# Editing an antibody Fv against an HNH nuclease domain

The target was a viral HNH nuclease domain-containing protein: MNIYERLHSKGVLNVATGCIEFSGYRSNGYGIIKLNGKNQKAHRVSYILEHGEIPEGMVVRHKCDNPACFNVAHLELGTQQDNIKDMHERGRSKRVISDMDIAEIQASKESSKTLADRYGVTTRRINQLR

The starting Fv (H: marks heavy-chain residues, L: light-chain ones, each chain numbered sequentially; target residues carry no prefix): VH: DVQLQESGPSLVKPSQTLSLTCSVTGDSIKASRWSWIRKFPGNRLEYMGYVLNDRIRKYNPSLKSRISITRDTSKNQYYLDLNSVTTEDTATYYCANRILDYWGQGTLVTVSA VL: DIVLTQSPATLSVTPGNSVSLSCRASQSVDWLFHWYQQKSHESPRLLIKYLDFRESGIPSRFRGRGRGTRFRLSINSVETEDFGMYFCQQGFTTRWTFGGGTKLEIK

Predicted starting complex, target first:
């Protein structure tokens, strides 16, 4: 399989959001794929396959706020400063948690670890909401 | 399908500015890398640089003081300006998108007195 | 700058035979490596991106491989339409560079 096929073989379409969610190993909510002996973030690989290398000083951000998503339509470049600002604006979490998300978290019987991975936040943040 | 078309003068005098336009159809230039490449006599290709958005422009260091790549998203066009040309800038100039997957047809620019 | 050295400069082949074109990088370019074809009076055409990913519409007789600093483009059973120039390109650094090219010509 070529690099594109290897990435997309691990993609699961979420029809409600249009996200293509990485189904393999995740670290802090980000999909991780091994290419040429090196671990790579799946969304960064998806961006590079479509647009080329990521310029120095730039990061690939999710428009959808789903760290597991690698749908290139949901990705954009930002500065490291833009990424830091967005994290602070999200109430000291890595992702904005909506009122609907809070209700889902509070009603769920799933582990805080599972919920943290789903919402792209720390287990501490999930525990705080419960 | 993306199509790219170069336009501009075919003859430029030494010390003048070479200005080319790339017109793009079939995709928006807003989000992607849009590049200029040139091919010298003798088949040597040189990547000149790109524009990506309003903040990101990267140029080949050998051209940095002479080159400007800009865009106009309302016209879906991007541009090459190369200042202070010499006969060594005689080449076929190409525009290309992203990872150079689509290229324009190329335009020969001759720099001659 | 990363220098890409292509060899041979010219490769003469009878249609139906297979060939392999070489490109060597002065330092590792990871998987950010591409091949282009340019026929007479045409623009360059992307053949294979990211080591081994054939672009849409490229025949399966074209295959790329390589790792680190050594890369090859294989053409199994060369057809008359395959004659022309072949260039390798690295996308690893922000200053992309091309190889000097290999001319594939009829023997």
């Amino acid at each position: 399989m070529n690099i594109y096929e290897r990435l997309h073989s691990k993609g699961v379409l979420n029809v409600a959001t249009g996200c293509i969610e990485f189904s393999g190993y995740r670290s802090n909510g980000y999909g991780i794929i091994k290419l040429n002996g090196k671990n790579q973030k799946a969304h960064r690989v998806s961006y590079i396959l479509e647009h080329g290398e990521i310029p120095e000083g730039m990061v690939v951000r999710h428009k959808c706020d789903n760290p597991a998503c690698f749908n290139v339509a949901h990705l954009e470049l930002g500065t490291q400063q833009d990424n830091i600002k967005d994290m602070h604006e999200r109430g000291r979490s890595k992702r904005v948690i909506s009122d609907m998300d809070i209700a889902e978290i509070q009603a769920s019987k799933e582990s805080s670890k599972t919920l943290a991975d789903r919402y792209g936040v720390t287990t501490r943040r999930i525990n705080q909401l419960r | 399908d993306v199509q790219l078309q170069e336009s501009g003068p075919s003859l430029v005098k030494p010390s003048q500015t070479l200005s080319l336009t790339c017109s793009v159809t079939g995709d928006s230039i807003k989000a992607s890398r849009w590049s200029w490449i040139r091919k010298f006599p003798g088949n040597r290709l040189e990547y000149m640089g790109y524009v990506l958005n309003d903040r990101i422009r990267k140029y080949n260091p050998s051209l940095k003081s002479r080159i400007s790549i800009t865009r106009d998203t309302s016209k879906n066009q991007y541009y090459l300006d190369l200042n202070s040309v010499t006969t060594e800038d005689t080449a076929t100039y190409y525009c290309a998108n992203r990872i150079l997957d689509y290229w324009g047809q190329g335009t020969l620019v001759t720099v001659s007195a | 700058d990363i220098v890409l050295t292509q060899s041979p400069a010219t490769l003469s082949v009878t249609p139906g035979n297979s060939v392999s074109l070489s490109c060597r990088a002065s330092q590792s370019v990871d998987w950010l490596f591409h091949w282009y074809q340019q026929k007479s009076h045409e623009s360059p055409r992307l053949l294979i991106k990211y080591l081994d990913f054939r672009e849409s519409g490229i025949p399966s007789r074209f295959r790329g491989r390589g790792r680190g600093t050594r890369f090859r483009l294989s053409i199994n059973s060369v057809e008359t339409e395959d004659f022309g120039m072949y260039f390798c390109q690295q996308g690893f650094t922000t200053r992309w560079t091309f190889g000097g090219g290999t001319k594939l010509e009829i023997k």

None of these binders was made or assayed; all structures and binding effects are predictions.

## 1. H:R98N

H:Arg98, in CDR-H3, formed a salt bridge with the target's Glu50, hydrogen-bonded to its backbone, and lay against Glu50 and His51. On a quick pass, H:R98N seemed neutral for predicted binding, so the starting design remained the template, the best design so far.

The shorter, uncharged asparagine only grazed those residues. The pose shifted, and new hydrogen bonds, from H:Tyr50 to Glu53 and from the L:Asp30 backbone to Asn36, may have compensated.

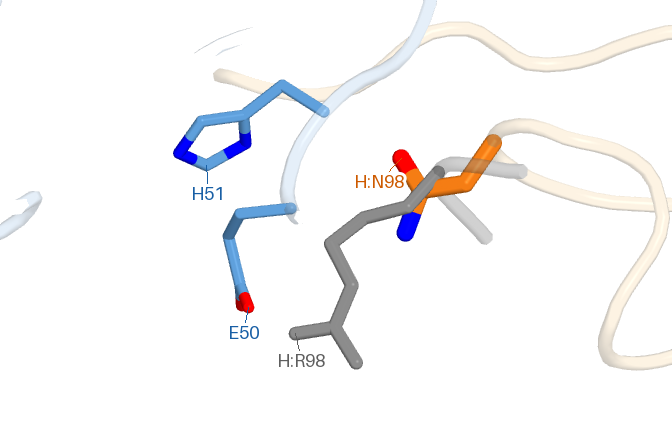
H:R98N beside Glu50 and His51, with the old side chain gray, the new one orange and target residues blue. The close-ups each come from a single predicted structure, whose polar contacts are dashed; the description keeps to bonds found in a majority of the models.

## 2. H:Y50W and L:Y50P

H:Tyr50, in CDR-H2, brushed Glu53 and Pro55. L:Tyr50, in CDR-L2, rested on the helix residues Ile48 and Leu49 and hydrogen-bonded to the Ile48 backbone. With H:Y50W and L:Y50P, the binder was predicted to hold the target far less firmly, and the template stayed.

No reliable pose emerged. Proline could have removed aromatic packing and strained the loop, or tryptophan could have crowded its neighbours; the pair left the cause open.

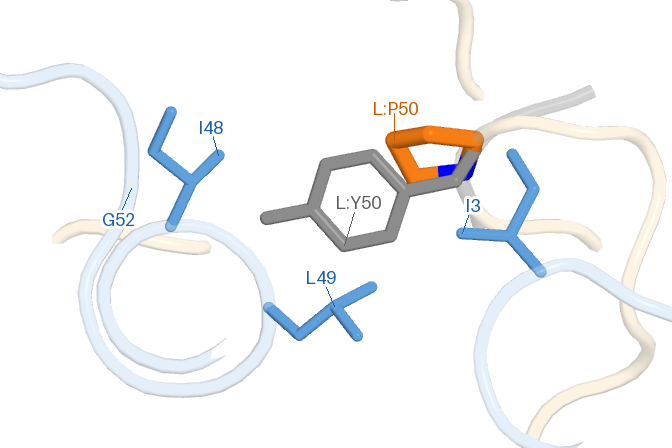
L:Y50P laid onto the template's pose, near Ile3, Ile48, Leu49 and Gly52.

## 3. H:I99F and L:T94L

H:Ile99, in CDR-H3, skimmed Ile48, Leu49, His51 and Gly52, while L:Thr94, in CDR-L3, just reached Glu53. As a result of H:I99F and L:T94L, predicted affinity was neither gained nor lost, and neither edit was kept.

The phenylalanine covered the stretch from Leu49 to Gly52, and the leucine met Glu56. However, H:Arg98 lost its salt bridge and packing with Glu50, so the larger side chains may simply have traded one contact for another.

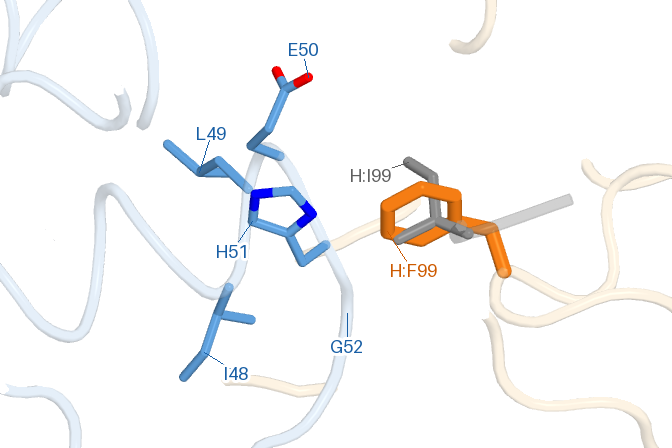
H:I99F with Ile48, Leu49, Glu50, His51 and Gly52.

## 4. H:R33Y and L:D52R

H:Arg33, in CDR-H1, held Glu53 through a salt bridge and a backbone hydrogen bond. L:Asp52, in CDR-L2, lay against Asn2. Together, H:R33Y and L:D52R greatly weakened predicted binding and were discarded.

The variant could not be placed with confidence. One edit exchanged a positive charge for a bulky ring and the other reversed a charge near the target's N-terminus; either might have been responsible.

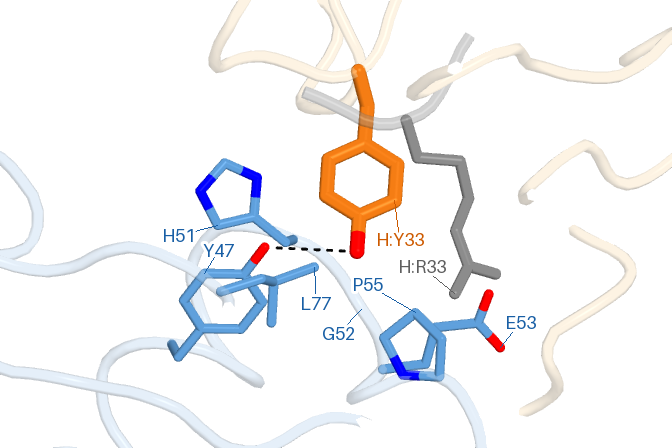
H:R33Y amid Tyr47, His51, Gly52, Glu53, Pro55 and Leu77.

## 5. H:R33S

Here H:Arg33, with its salt bridge and backbone bond to Glu53, was changed alone. The binder with H:R33S was a comparable hit to the template in the predictions and did not replace it.

Serine made no lasting contact. In a shifted pose, L:Asp30 formed a salt bridge with Lys38 and L:Trp31 leaned on Gln40. The arginine thus appeared dispensable, which suggested that its loss alone did not explain candidate 4.

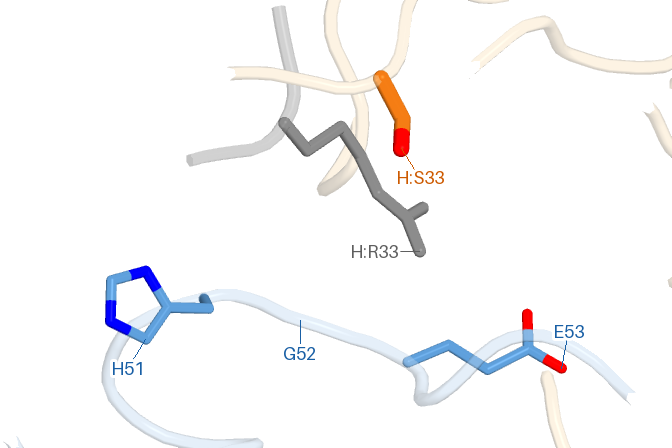
H:R33S near His51, Gly52 and Glu53.

## 6. H:A31N

H:Ala31, in CDR-H1, made only glancing contact with His51. The computed affinity of the H:A31N variant, set against the template, came out even, and the edit was dropped.

Asparagine was just as marginal there. Its amide presumably lay too far out to find a partner.

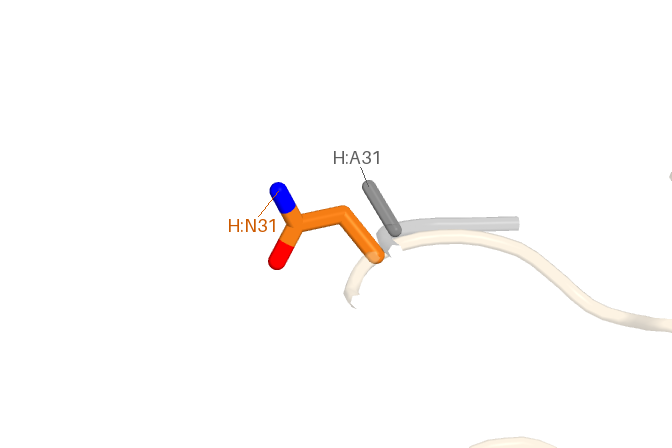
H:A31N, with no target residue close enough to be drawn.

## 7. H:S32R

The neighbouring H:Ser32 likewise only grazed His51. At first look, H:S32R seemed to leave predicted binding unchanged, and the template stood.

The new arginine made a salt bridge with Glu50, but H:Arg98 gave up its own and paired with Glu53 instead. Adding a positive charge apparently reassigned partners among the glutamates without a net benefit.

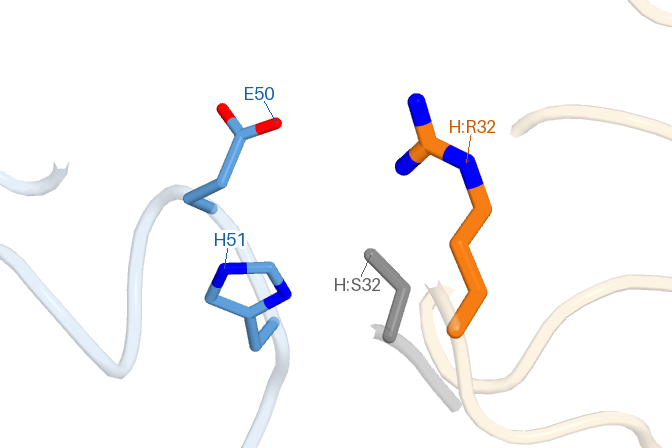
H:S32R with Glu50 and His51.

## 8. H:Y50A and L:Y50F

H:Tyr50 sat loosely by Glu53 and Pro55, while L:Tyr50 covered Ile48 and Leu49 and bonded to the Ile48 backbone. With H:Y50A and L:Y50F, the modelled binder held the target about as firmly, and neither edit was carried forward.

The pose shifted and the alanine had no steady contact. Phenylalanine lost the hydrogen bond but kept the packing on Ile48 and Leu49. In this template, the light-chain ring seemed to matter more than its hydroxyl.

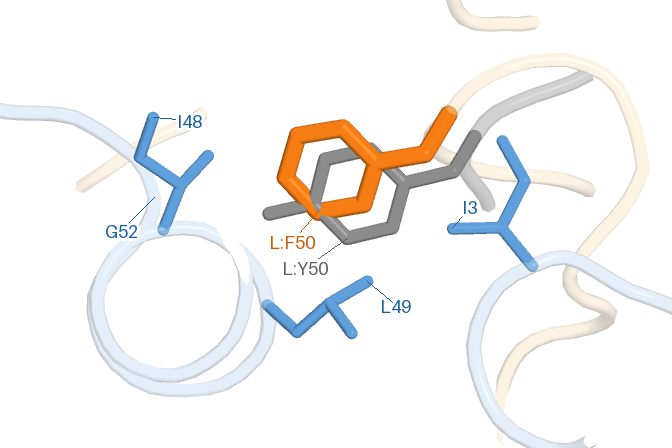
L:Y50F with Ile3, Ile48, Leu49 and Gly52.

## 9. H:R33T

This candidate returned to H:Arg33, the salt-bridge partner of Glu53. H:R33T brought neither a gain nor a loss in expected affinity, so the template was retained.

Like serine, threonine made no stable contact, and the pose moved. H:Arg98 switched its salt bridge from Glu50 to Glu53, and L:Asp30 again paired with Lys38. Other charged residues could apparently cover for a small side chain here.

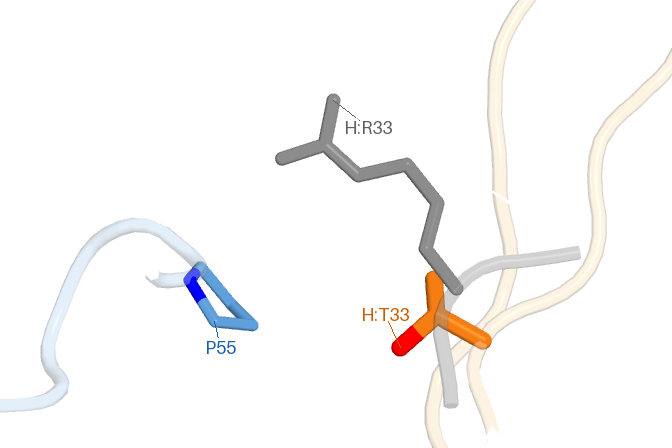
H:R33T near Pro55, with the template laid onto the new pose.

## 10. H:R98E and L:Y50R

H:Arg98 engaged Glu50 and His51, and L:Tyr50 lay over Ile48 and Leu49. The combination of H:R98E and L:Y50R sharply weakened computed binding and was set aside.

There was no dependable pose. Glutamate would put a negative charge beside Glu50, and arginine a positive charge on a hydrophobic patch. Both were plausible liabilities, but their effects could not be separated.

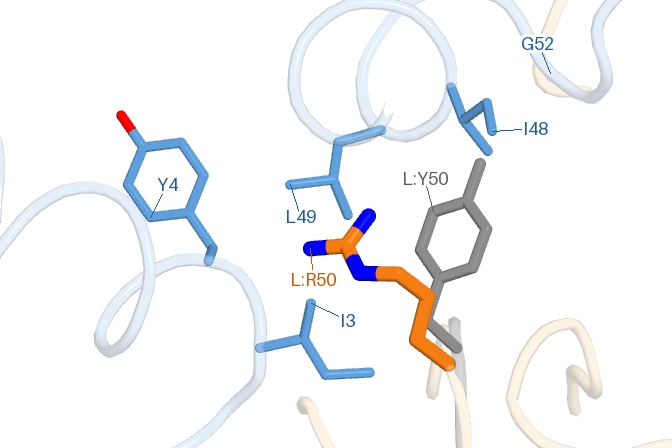
L:Y50R laid onto the template's pose, near Ile3, Tyr4, Ile48, Leu49 and Gly52.

## 11. L:D30E and L:D52Q

L:Asp30, in CDR-L1, lightly touched Asn36 and Gln40, and L:Asp52 sat against Asn2. The binder with L:D30E and L:D52Q was predicted to be a far weaker hit than the template, which stayed.

No trustworthy pose was found, and the sparse original contacts did not explain so large a drop. Both edits lengthened a side chain, perhaps where there was little room.

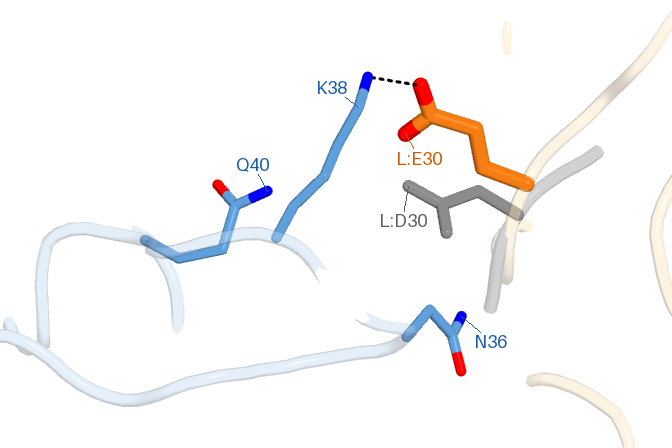
L:D30E with Asn36, Lys38 and Gln40.

## 12. L:G91S

L:Gly91, in CDR-L3, was barely in contact with Glu53. The predicted affinity of the L:G91S variant came out far ahead, and it became the new template.

The serine itself made no steady target contact. Instead, H:Tyr50 now packed against Glu53 and hydrogen-bonded to it, and H:Lys58 added a salt bridge to the same glutamate. Serine is less flexible than glycine, so it may have steadied the loop and helped organize the site around Glu53.

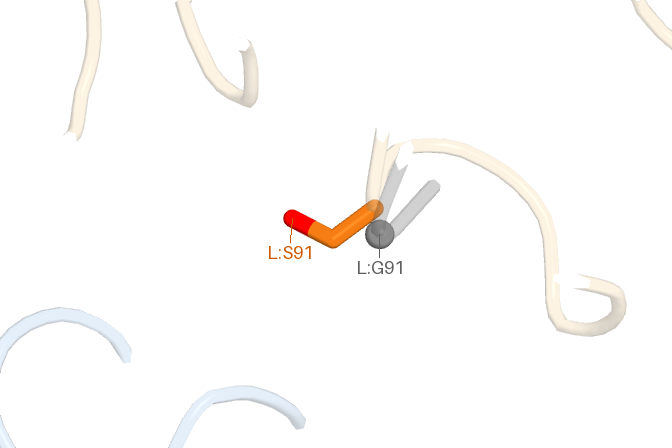
L:G91S, with no target residue near enough to be shown.

## 13. H:I56F and H:I99V

In the new template, H:Ile56 of CDR-H2 rested on Pro55 and Met58, and H:Ile99 on His51. On a quick pass, H:I56F with H:I99V seemed to hurt predicted binding, and the pair was not kept.

Phenylalanine retained the Pro55 and Met58 contacts, but valine left His51 and only brushed Gly52. H:Tyr50 also stopped packing against Glu53. The smaller valine may have left a gap, or the larger ring may have nudged its neighbours.

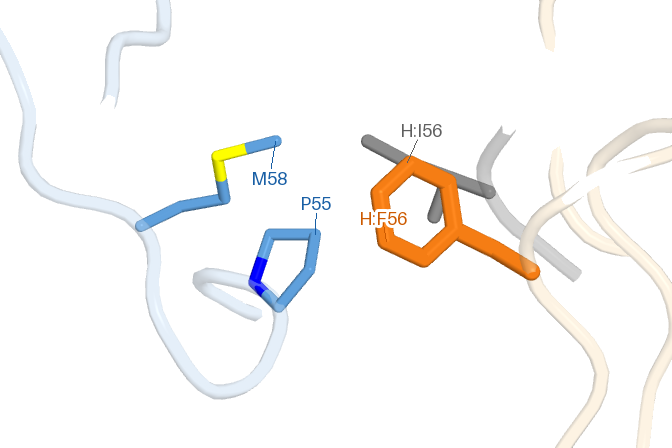
H:I56F with Pro55 and Met58.

## 14. L:D30I and L:D52L

L:Asp30 still lay loosely by Asn36 and Gln40, and L:Asp52 against Asn2. With L:D30I and L:D52L, the binder was expected to hold the target much less firmly, and the template was unchanged.

No convincing pose resulted. Hydrophobic side chains would be poor partners for these amides. Candidates 4, 11 and 14 all replaced L:Asp52 and all fell steeply in the predictions, making it a suspect, although it was never edited alone.

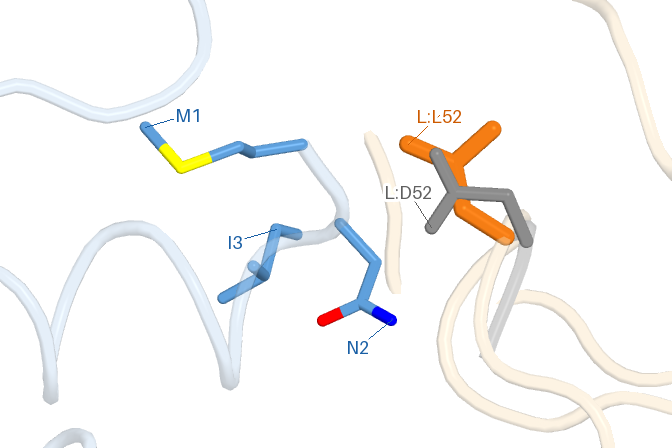
L:D52L laid onto the template's pose, near Met1, Asn2 and Ile3.

## 15. L:F53M and L:T94D

L:Phe53, in CDR-L2, lay against Asn2 and Tyr4, while L:Thr94 had no consistent contact. As a result of L:F53M and L:T94D, predicted affinity was gained, and this candidate became the template, keeping L:G91S.

The flexible methionine retained Asn2 and Tyr4 and also reached Leu49. The aspartate hydrogen-bonded to the Glu56 backbone, despite the nearby like charge. Glu53 lost H:Tyr50 and H:Lys58 but gained a hydrogen bond from L:Tyr50, while L:Ser28 bonded to Lys38 and L:Asp30 to Gln40. A closer light-chain fit probably helped, though neither edit could be credited alone.

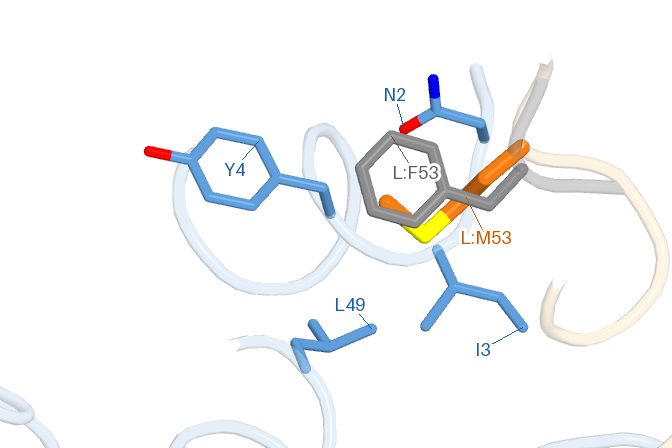
L:F53M with Asn2, Ile3, Tyr4 and Leu49, the previous template laid onto the new pose.

## 16. L:S91G

By now L:Ser91 touched Glu53 directly and hydrogen-bonded to it. Reverting it with L:S91G greatly weakened predicted binding, so the serine stayed.

Glycine scarcely reached Glu53. Farther away, L:Ser28 and L:Asp30 lost their bonds to Lys38, and H:Arg98 its packing on His51. Taken with candidate 12, this suggested that serine supported the wider binding arrangement as well as supplying a hydroxyl.

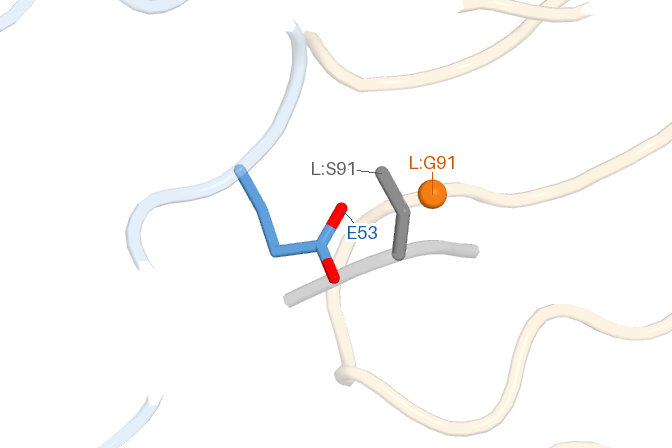
L:S91G beside Glu53.

## 17. L:Y50H

L:Tyr50 now lay across Ile48, Leu49 and Glu53 and hydrogen-bonded to Glu53. The binder with L:Y50H was a much weaker hit in the predictions, and the template was kept.

Histidine retained only Leu49, and L:Met53 lost its own contact with that residue. L:Trp96 gained a hydrogen bond to Glu53, but L:Asp94 came unfavourably close to that glutamate. Since phenylalanine had been tolerated earlier, the smaller, more polar ring probably covered the hydrophobic patch too poorly.

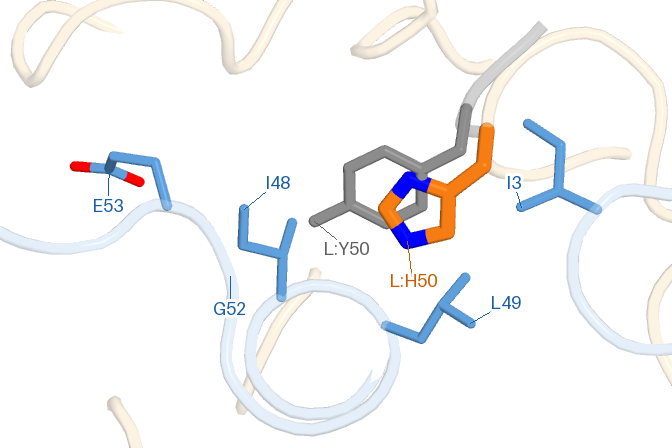
L:Y50H with Ile3, Ile48, Leu49, Gly52 and Glu53.

## What this target wants from a binder

The best design was candidate 15, carrying L:G91S, L:F53M and L:T94D: VH: DVQLQESGPSLVKPSQTLSLTCSVTGDSIKASRWSWIRKFPGNRLEYMGYVLNDRIRKYNPSLKSRISITRDTSKNQYYLDLNSVTTEDTATYYCANRILDYWGQGTLVTVSA VL: DIVLTQSPATLSVTPGNSVSLSCRASQSVDWLFHWYQQKSHESPRLLIKYLDMRESGIPSRFRGRGRGTRFRLSINSVETEDFGMYFCQQSFTDRWTFGGGTKLEIK

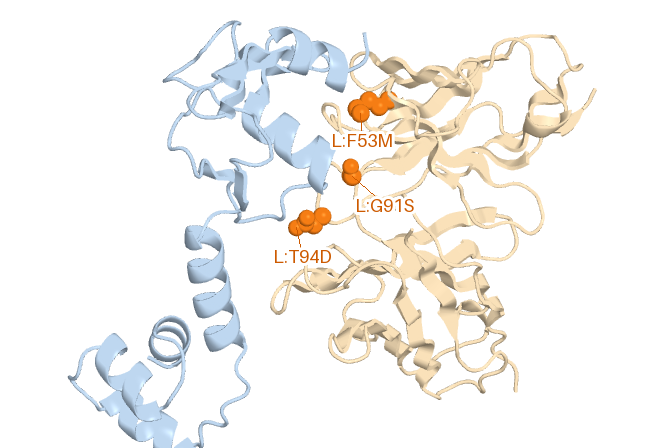
The final complex, with the target pale blue, the binder pale orange and side chains that differ from the start as orange spheres.

Its predicted binding was far better than the starting design's, with moderate confidence in the modelled interface.

The predictions favored a light chain that covered the target's hydrophobic patch with large rings. L:Trp31, never edited, spanned Ile3, Leu35, Val45, Ile48 and Leu49, and L:Tyr50 lay on Ile48 and Leu49, with L:Met53 reaching from Leu49 to Tyr4. Around the patch they favored polar partners: L:Ser91 and L:Tyr50 for Glu53, and L:Ser28 and L:Asp30 for Lys38. Serine at L:91 had the clearest support, while L:Met53 and L:Asp94 were favored only as a pair.

On the heavy chain, H:Ile56 supplied nonpolar contact with Pro55 and Met58. H:Arg33 and H:Arg98 bonded to the target's backbone, but in the starting design each could give way to a smaller neutral residue at no predicted cost, and extra charge or bulk nearby brought no gain.

The predictions argued most directly against glycine at L:91 and histidine at L:50. On evidence from paired edits only, they also discouraged proline or arginine at L:50, a negative charge at H:98, and replacing the short aspartates at L:30 and L:52.